Student: The target is a thioredoxin domain-containing protein from Thermofilum, possibly just one domain of it, and the binder is a nanobody.

Target sequence: MRGTERLEEGLSQNGVYVYGAGRWVLSEKIPLDADGFYVVYFSNTMCGACRKFNETWFKLTKELSGATFVVVLCDWFARSCRSETAKRLFEIFDVHVSPTLVFLVRENGKITRMYKHEGTITAEGFLAVFDAFKRALGEK

Starting nanobody, numbered sequentially along the chain: EVQLVESGGGQVETGGSLRLSCQASGSLSSLYLVAWFRQRPGKEREFVATILSNDGSTTYGSSVKGRFTISRDNAKSTVYLQMNSLKPEDTAVYYCYAALRRSESWGQGTQVTVSS

Predicted starting complex, target first:
Amino acid sequence: MRGTERLEEGLSQNGVYVYGAGRWVLSEKIPLDADGFYVVYFSNTMCGACRKFNETWFKLTKELSGATFVVVLCDWFARSCRSETAKRLFEIFDVHVSPTLVFLVRENGKITRMYKHEGTITAEGFLAVFDAFKRALGEK
Amino acid sequence: EVQLVESGGGQVETGGSLRLSCQASGSLSSLYLVAWFRQRPGKEREFVATILSNDGSTTYGSSVKGRFTISRDNAKSTVYLQMNSLKPEDTAVYYCYAALRRSESWGQGTQVTVSS
């Protein structure tokens, strides 16, 4: 049952990662300042449920488009985090459950729509929420 | 934590209509969204329609848009899927799904069979 699959090294070290061009890239700053649709995955290295959810997350983020996908990884929430940027995001979004997903839309410099899901979600559930957010963007 | 029970499936001829119901054990306002999925024989589950709890906005899969309508009755804690102009390729088990802040729920499914 242990996950034997390792993704890129960045997903074992605390930090904030953004998906682009087929890979996860460490960001030295909070990558949520541009307008757009974001899906942010808050994870902990010490979280067993997160290890199980990673398979779904990485599969879907490779297949989906129209959002910026972000991973925020600490050892154990903001309390035990070796990345100041990741720690800050855990604090900003008040994350106390892992895995936690935040779907958000930023328009005109403000978050205009947000859904925070605490705990694991199935691929089907992820897609239902994702499609609901994508519709908001496609209207204008 | 929220129970979902589908009903309204059955057999119908091509071009016919059916209305599926999904009754939730609690208030629909406590949910983020309700969706219908279907699983056709030998295929993976696929998205059909979604309704958001807060404003009632809806989304449809491309193969059903214009033929299917999702709606709700908050007093009855029920979400409906009105299926019109049915085709044999709409034959599937239809599942109700709900997302909540800390959980998701699936119904047991209801069979729809469209005969030619």

Where is the binding site?

Tutor: It spans the target's strand from Tyr115 to Glu118, the loop from Thr120 to Thr122, and a helical face from Glu124 to Arg135. All structures and binding changes here are computational predictions, not measurements. Each variant is compared with the baseline, the best design so far.

Student: Do T50P and S57E, both in CDR2, make this a better binder?

Tutor: No, it is predicted to be about the same, so the baseline stays. The binder's Thr50 only grazes target Ala128, whereas Pro50 rests on Ala132 and Arg135. Glu57 loses serine's faint touch on Arg135. New framework contacts, including a salt bridge from Arg45 to target Glu124, bring no net benefit.

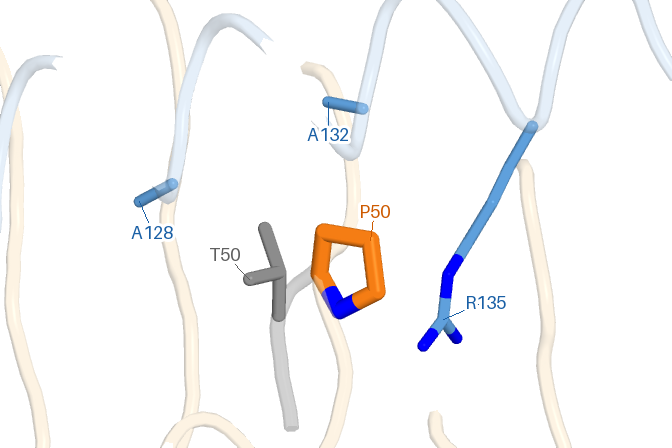
T50P beside target Ala128, Ala132 and Arg135, with the old side chain gray, the new one orange and target residues blue. Throughout, dashed lines are the polar contacts of just the one model drawn; a bond that most other predictions lack is treated as absent in the text.

Student: Does the variant with L33F in CDR1 and E104S in CDR3 bind more tightly than the baseline?

Tutor: No, far less tightly in the model, which finds no reliable binding arrangement. Originally, Leu33 lies against target Ala128 and Val129, while Glu104 contacts Ile121 and hydrogen-bonds to Thr122, including its backbone. Phenylalanine may be too bulky or serine too short.

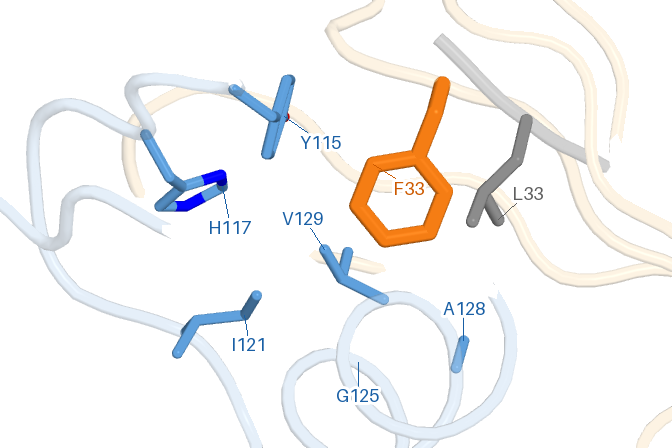
L33F with nearby target residues, including Ala128 and Val129.

Student: Do T59L in CDR2 and L100A in CDR3 improve recognition of the target?

Tutor: Yes, predicted recognition improves greatly, and this becomes the baseline. Leu59 keeps threonine's contact with target Arg135 and adds Asp131, plausibly lying along their carbon portions. Ala100 retains the backbone hydrogen bonding to Tyr115 and His117, which needs no long side chain. Neither edit can be credited separately.

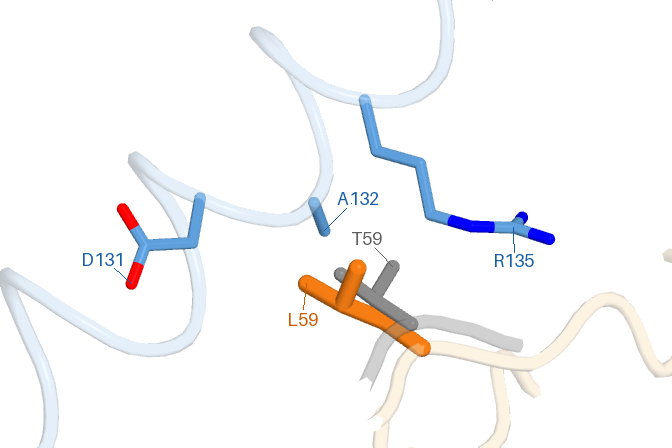
T59L beside target Asp131, Ala132 and Arg135.

Student: Does T58G in CDR2 make it a better binder?

Tutor: No, a worse one, by prediction. Thr58 makes a backbone hydrogen bond to target Arg135, but Gly58 has no lasting contact. The binder's Tyr60 takes over that bond, while its Leu52 leaves target Ala132. Glycine may loosen the loop.

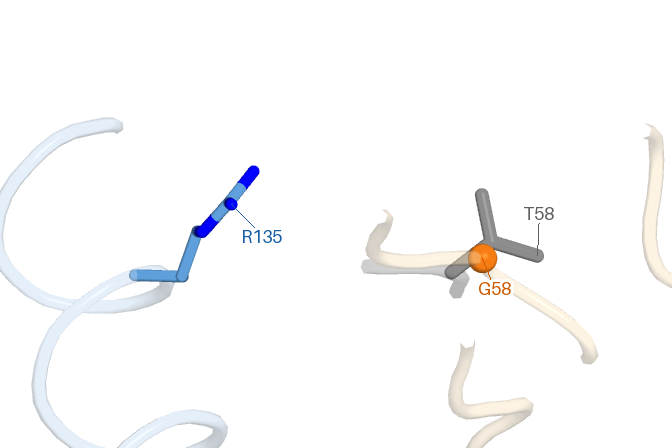
T58G beside target Arg135.

Student: Does the S57L variant bind more tightly than the baseline?

Tutor: No, it is expected to bind less tightly. Ser57 has no consistent partner and Leu57 reaches target Ala136, so the contacts don't explain the loss.

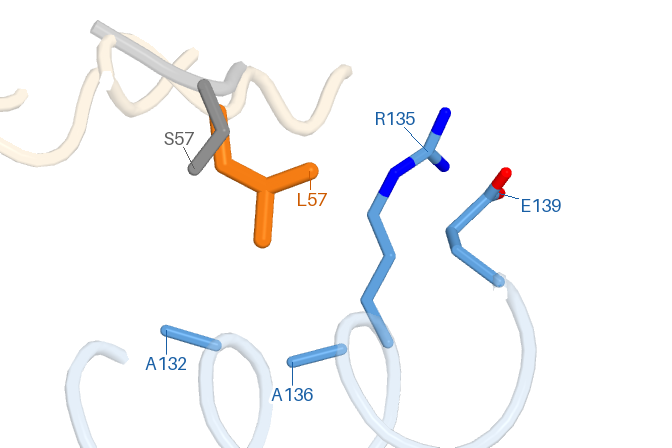
S57L near target Ala132, Arg135, Ala136 and Glu139.

Student: Does A99P in CDR3 improve recognition?

Tutor: No, modelled recognition worsens sharply. Ala99 brushes target Tyr115, and Pro99 brushes Val129 as well, which hardly accounts for it. Proline may constrain the backbone just before the residues that bond to the target strand.

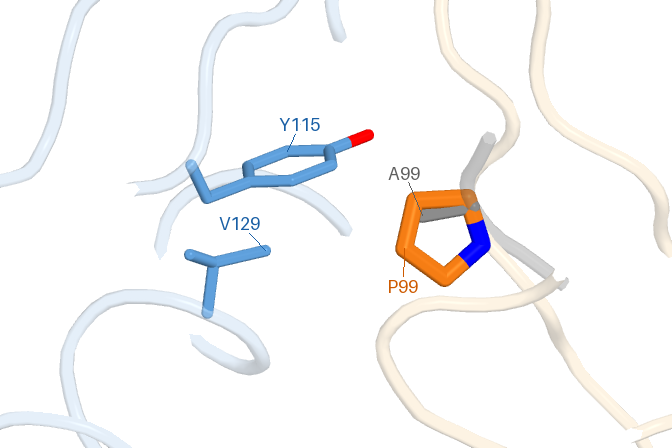
A99P beside target Tyr115 and Val129.

Student: Is the nanobody a better binder with Y32F in CDR1?

Tutor: Yes, it is predicted to be, and the edit joins the baseline. Both rings sit against target Tyr115, Val129 and Phe133. That patch is largely nonpolar, so removing the hydroxyl probably avoids the cost of burying a polar group.

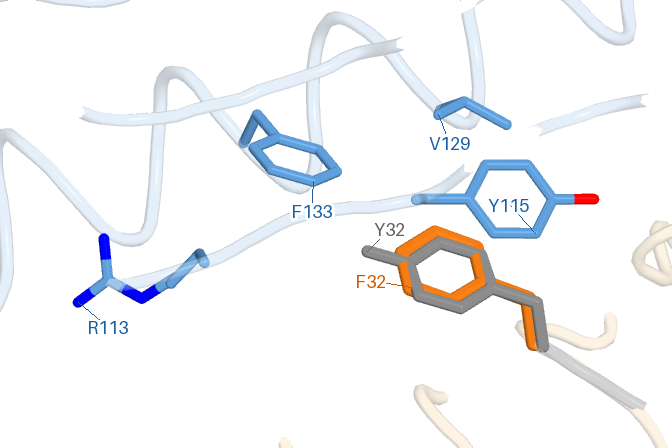
Y32F near target Arg113, Tyr115, Val129 and Phe133.

Student: Do L33Y and L52Y together give tighter binding than the baseline?

Tutor: No, computed binding is much weaker, with no dependable placement on the target. Leu33 covers target Ala128 and Val129, and Leu52 in CDR2 covers Ala132. These small residues probably let the helix approach too closely for one or both tyrosines.

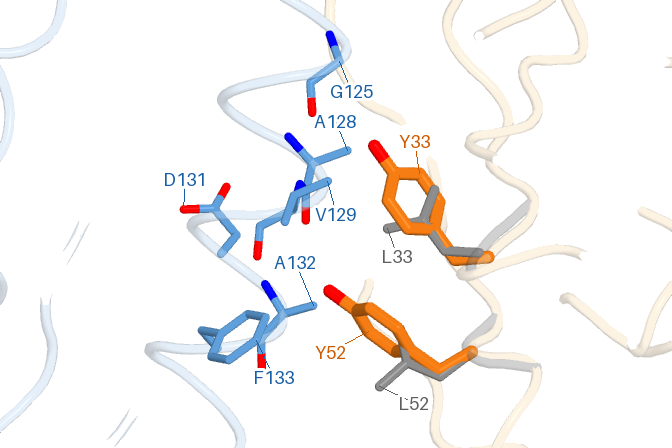
L33Y and L52Y, laid onto the earlier design's pose, near target Ala128, Val129 and Ala132.

Student: Does R101Y in CDR3 improve recognition?

Tutor: No, predicted recognition is far worse, and no convincing complex emerges. Although close to the target's positive Lys116, Arg101 engages Glu118 through packing, a salt bridge and a backbone-to-backbone hydrogen bond. Tyrosine cannot supply the charge, and its ring may fit poorly.

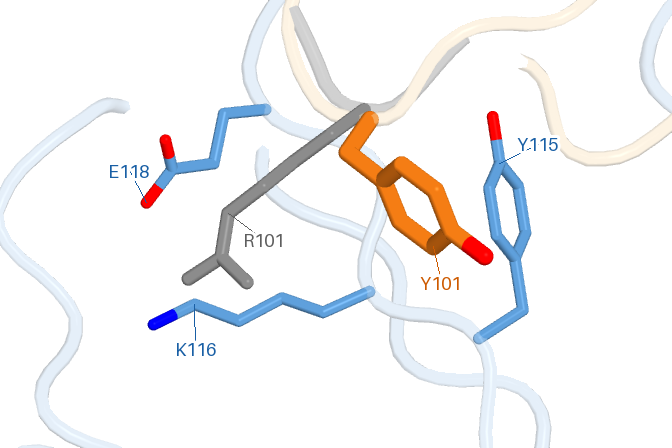
R101Y beside target Tyr115, Lys116 and Glu118.

Student: Do L33I and L59Y make a better binder?

Tutor: No, a much worse one in the model. Ile33 keeps target Val129 but loses Ala128, and Tyr59 keeps Arg135 but trades Asp131 for Ala136. Added contacts elsewhere don't compensate. Isoleucine's earlier branching or tyrosine's bulk may spoil the fit against the helix.

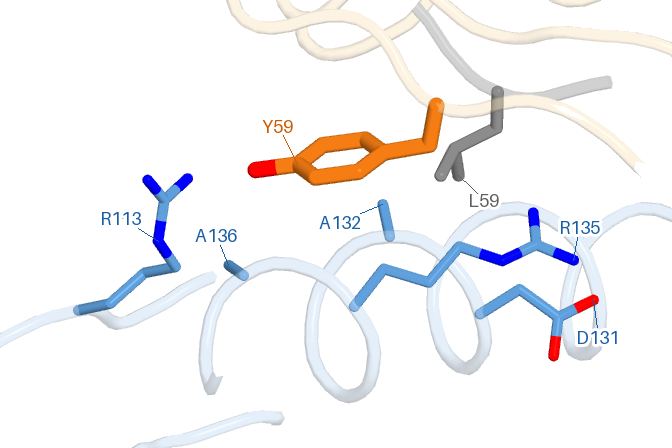
L59Y near target Asp131, Ala132, Arg135 and Ala136.

Student: Does the E104P variant bind more tightly than the baseline?

Tutor: No, it is expected to bind far less tightly, and its position on the target becomes uncertain. Proline cannot reproduce glutamate's hydrogen bonds to target Thr122, and it may also distort CDR3.

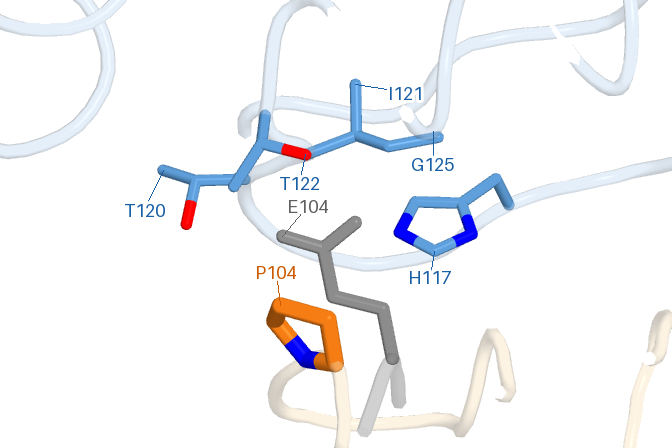
E104P near target Thr120, Ile121 and Thr122.

Student: Does E104N improve recognition?

Tutor: No, computed recognition falls steeply, again without a trustworthy arrangement. Asparagine can form hydrogen bonds, but it is shorter and uncharged. Holding target Ile121 and Thr122 seems to need glutamate's reach, its charge or both.

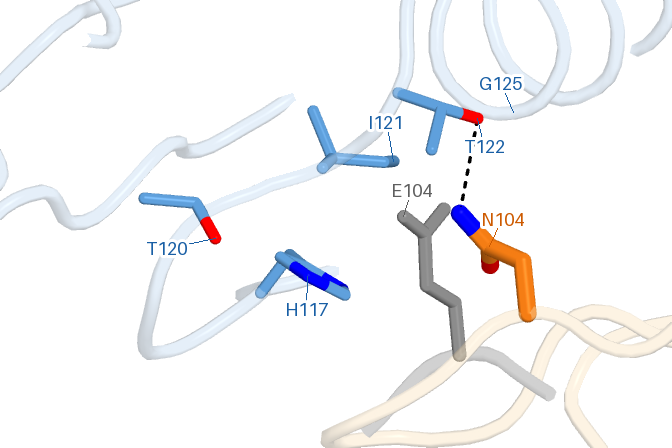
E104N near target Thr120, Ile121 and Thr122.

Student: Do L33R and R101L make a better binder?

Tutor: No, the prediction is a far worse one, with no clear binding mode. Arg33 brings a charge to the nonpolar spot on target Ala128 and Val129, while Leu101 cannot form the salt bridge to Glu118. Either could be responsible.

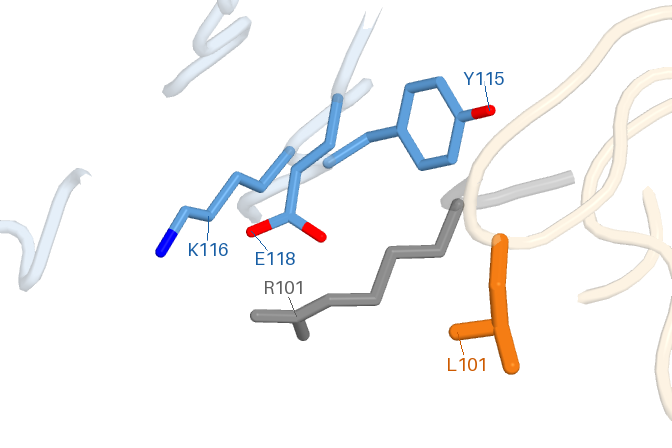
R101L, laid onto the earlier design's pose, beside target Tyr115, Lys116 and Glu118.

Student: Does the variant with S103G in CDR3 bind more tightly than the baseline?

Tutor: Yes, more tightly in the model, so it becomes the baseline. Serine and glycine both just skim target His117 and Glu118, leaving the gain unexplained by contacts. Glycine may permit a backbone turn that suits its neighbors.

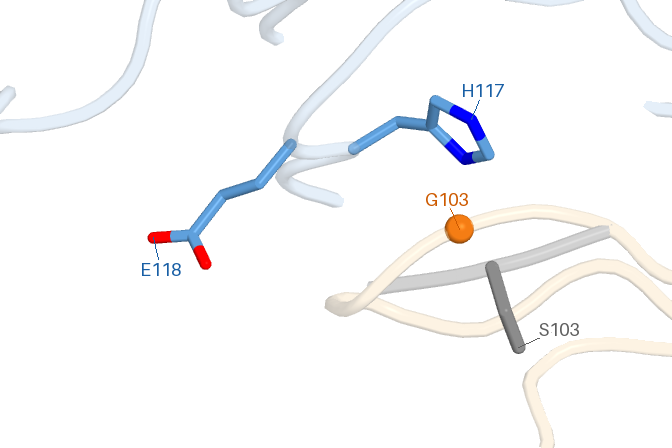
S103G beside target His117 and Glu118.

Student: Do Y97N and R101F, both in CDR3, improve recognition?

Tutor: No, predicted recognition drops heavily, and the complex is poorly defined. Tyr97 lies over target Gly125, where the lack of a side chain leaves room that asparagine may not fill. Phe101 also gives up the charge pairing with Glu118, so the blame can't be assigned.

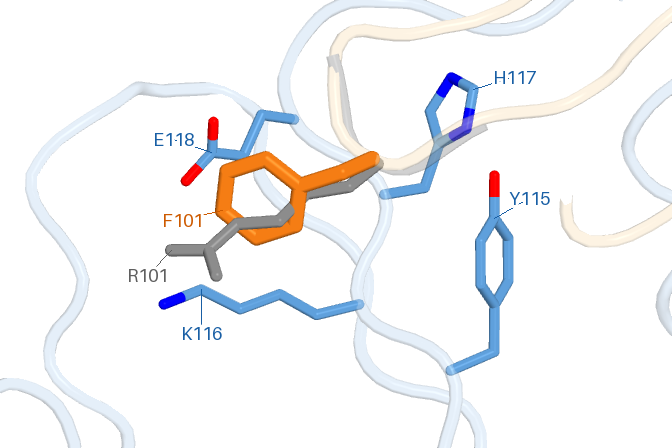
R101F, laid onto the earlier design's pose, near target Tyr115, Lys116, His117 and Glu118.

Student: Do A100N and R101G make a better binder?

Tutor: No, it is predicted to be worse. Asn100 only grazes target Tyr115, losing alanine's backbone bonds to Tyr115 and His117. Gly101 loses the salt bridge, but keeps the backbone bond with Glu118 and adds one to Tyr115. That surviving backbone pairing may explain why the loss is milder than in the variants with bulky replacements at 101.

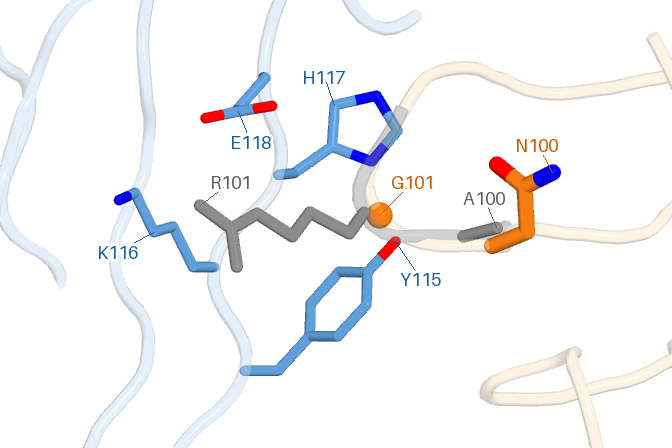
R101G and A100N near target Tyr115, Lys116, His117 and Glu118.

Student: Do F32L and A100G give tighter binding than the baseline?

Tutor: No, modelled binding is far weaker, with no credible placement. Leucine may cover target Tyr115, Val129 and Phe133 less fully than the ring does, and glycine may loosen the backbone that bonds to Tyr115 and His117. The two effects can't be separated.

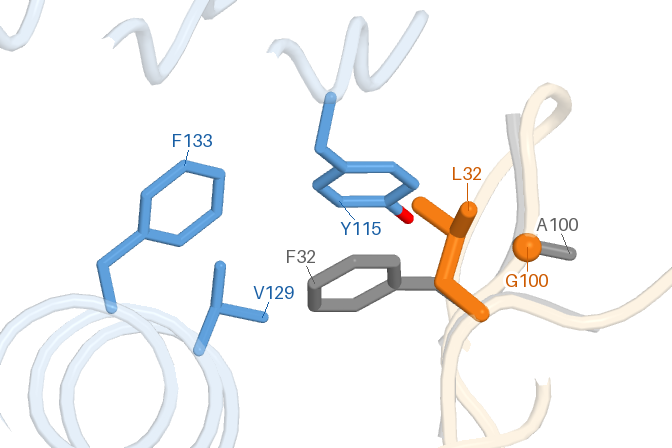
F32L and A100G, laid onto the earlier design's pose, near target Tyr115, Val129 and Phe133.

Student: Does S57A improve recognition?

Tutor: No, predicted recognition is about unchanged, and the baseline stays. Ala57 lightly touches target Arg135, where serine has no stable contact, and binder Trp106 adds a contact with Thr122. Position 57 appears peripheral, with room for a small residue.

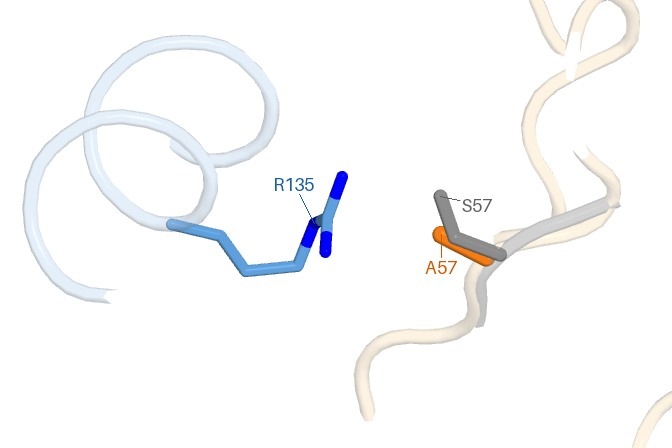
S57A beside target Arg135.

Student: Which design is best overall?

Tutor: The one carrying Y32F, T59L, L100A and S103G. It is predicted to bind far better than the starting nanobody, with a confidently modelled interface.

Final sequence: EVQLVESGGGQVETGGSLRLSCQASGSLSSLFLVAWFRQRPGKEREFVATILSNDGSTLYGSSVKGRFTISRDNAKSTVYLQMNSLKPEDTAVYYCYAAARRGESWGQGTQVTVSS

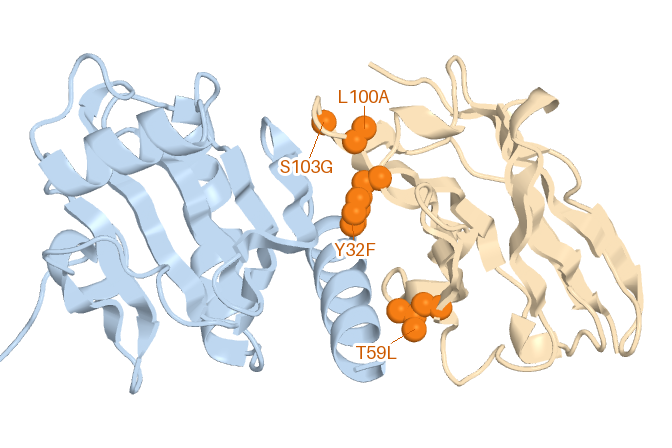
The final complex, with the target pale blue, the binder pale orange and side chains that differ from the start as orange spheres.

Student: What does this target want from a binder?

Tutor: Along the target's strand and loop, the predictions favor a CDR3 with backbone hydrogen bonds from positions 100 and 101, arginine at 101 facing Glu118, and glutamate at 104 reaching Thr122. Glycine is preferred to serine at 103.

They also favor phenylalanine at 32 against target Tyr115, Val129 and Phe133. Leucines at 33, 52 and 59 and tyrosine at 97 fit along the helix, and alanine suits 100, though the evidence for these comes only from paired edits. The framework's Phe37, Arg45 and Trp106 meet target Glu124.

The predictions argue against proline at 99, glycine at 58, leucine at 57, and replacing Arg101 or Glu104. Larger side chains against the helix also look risky, and extra contacts alone are no sign of a better design.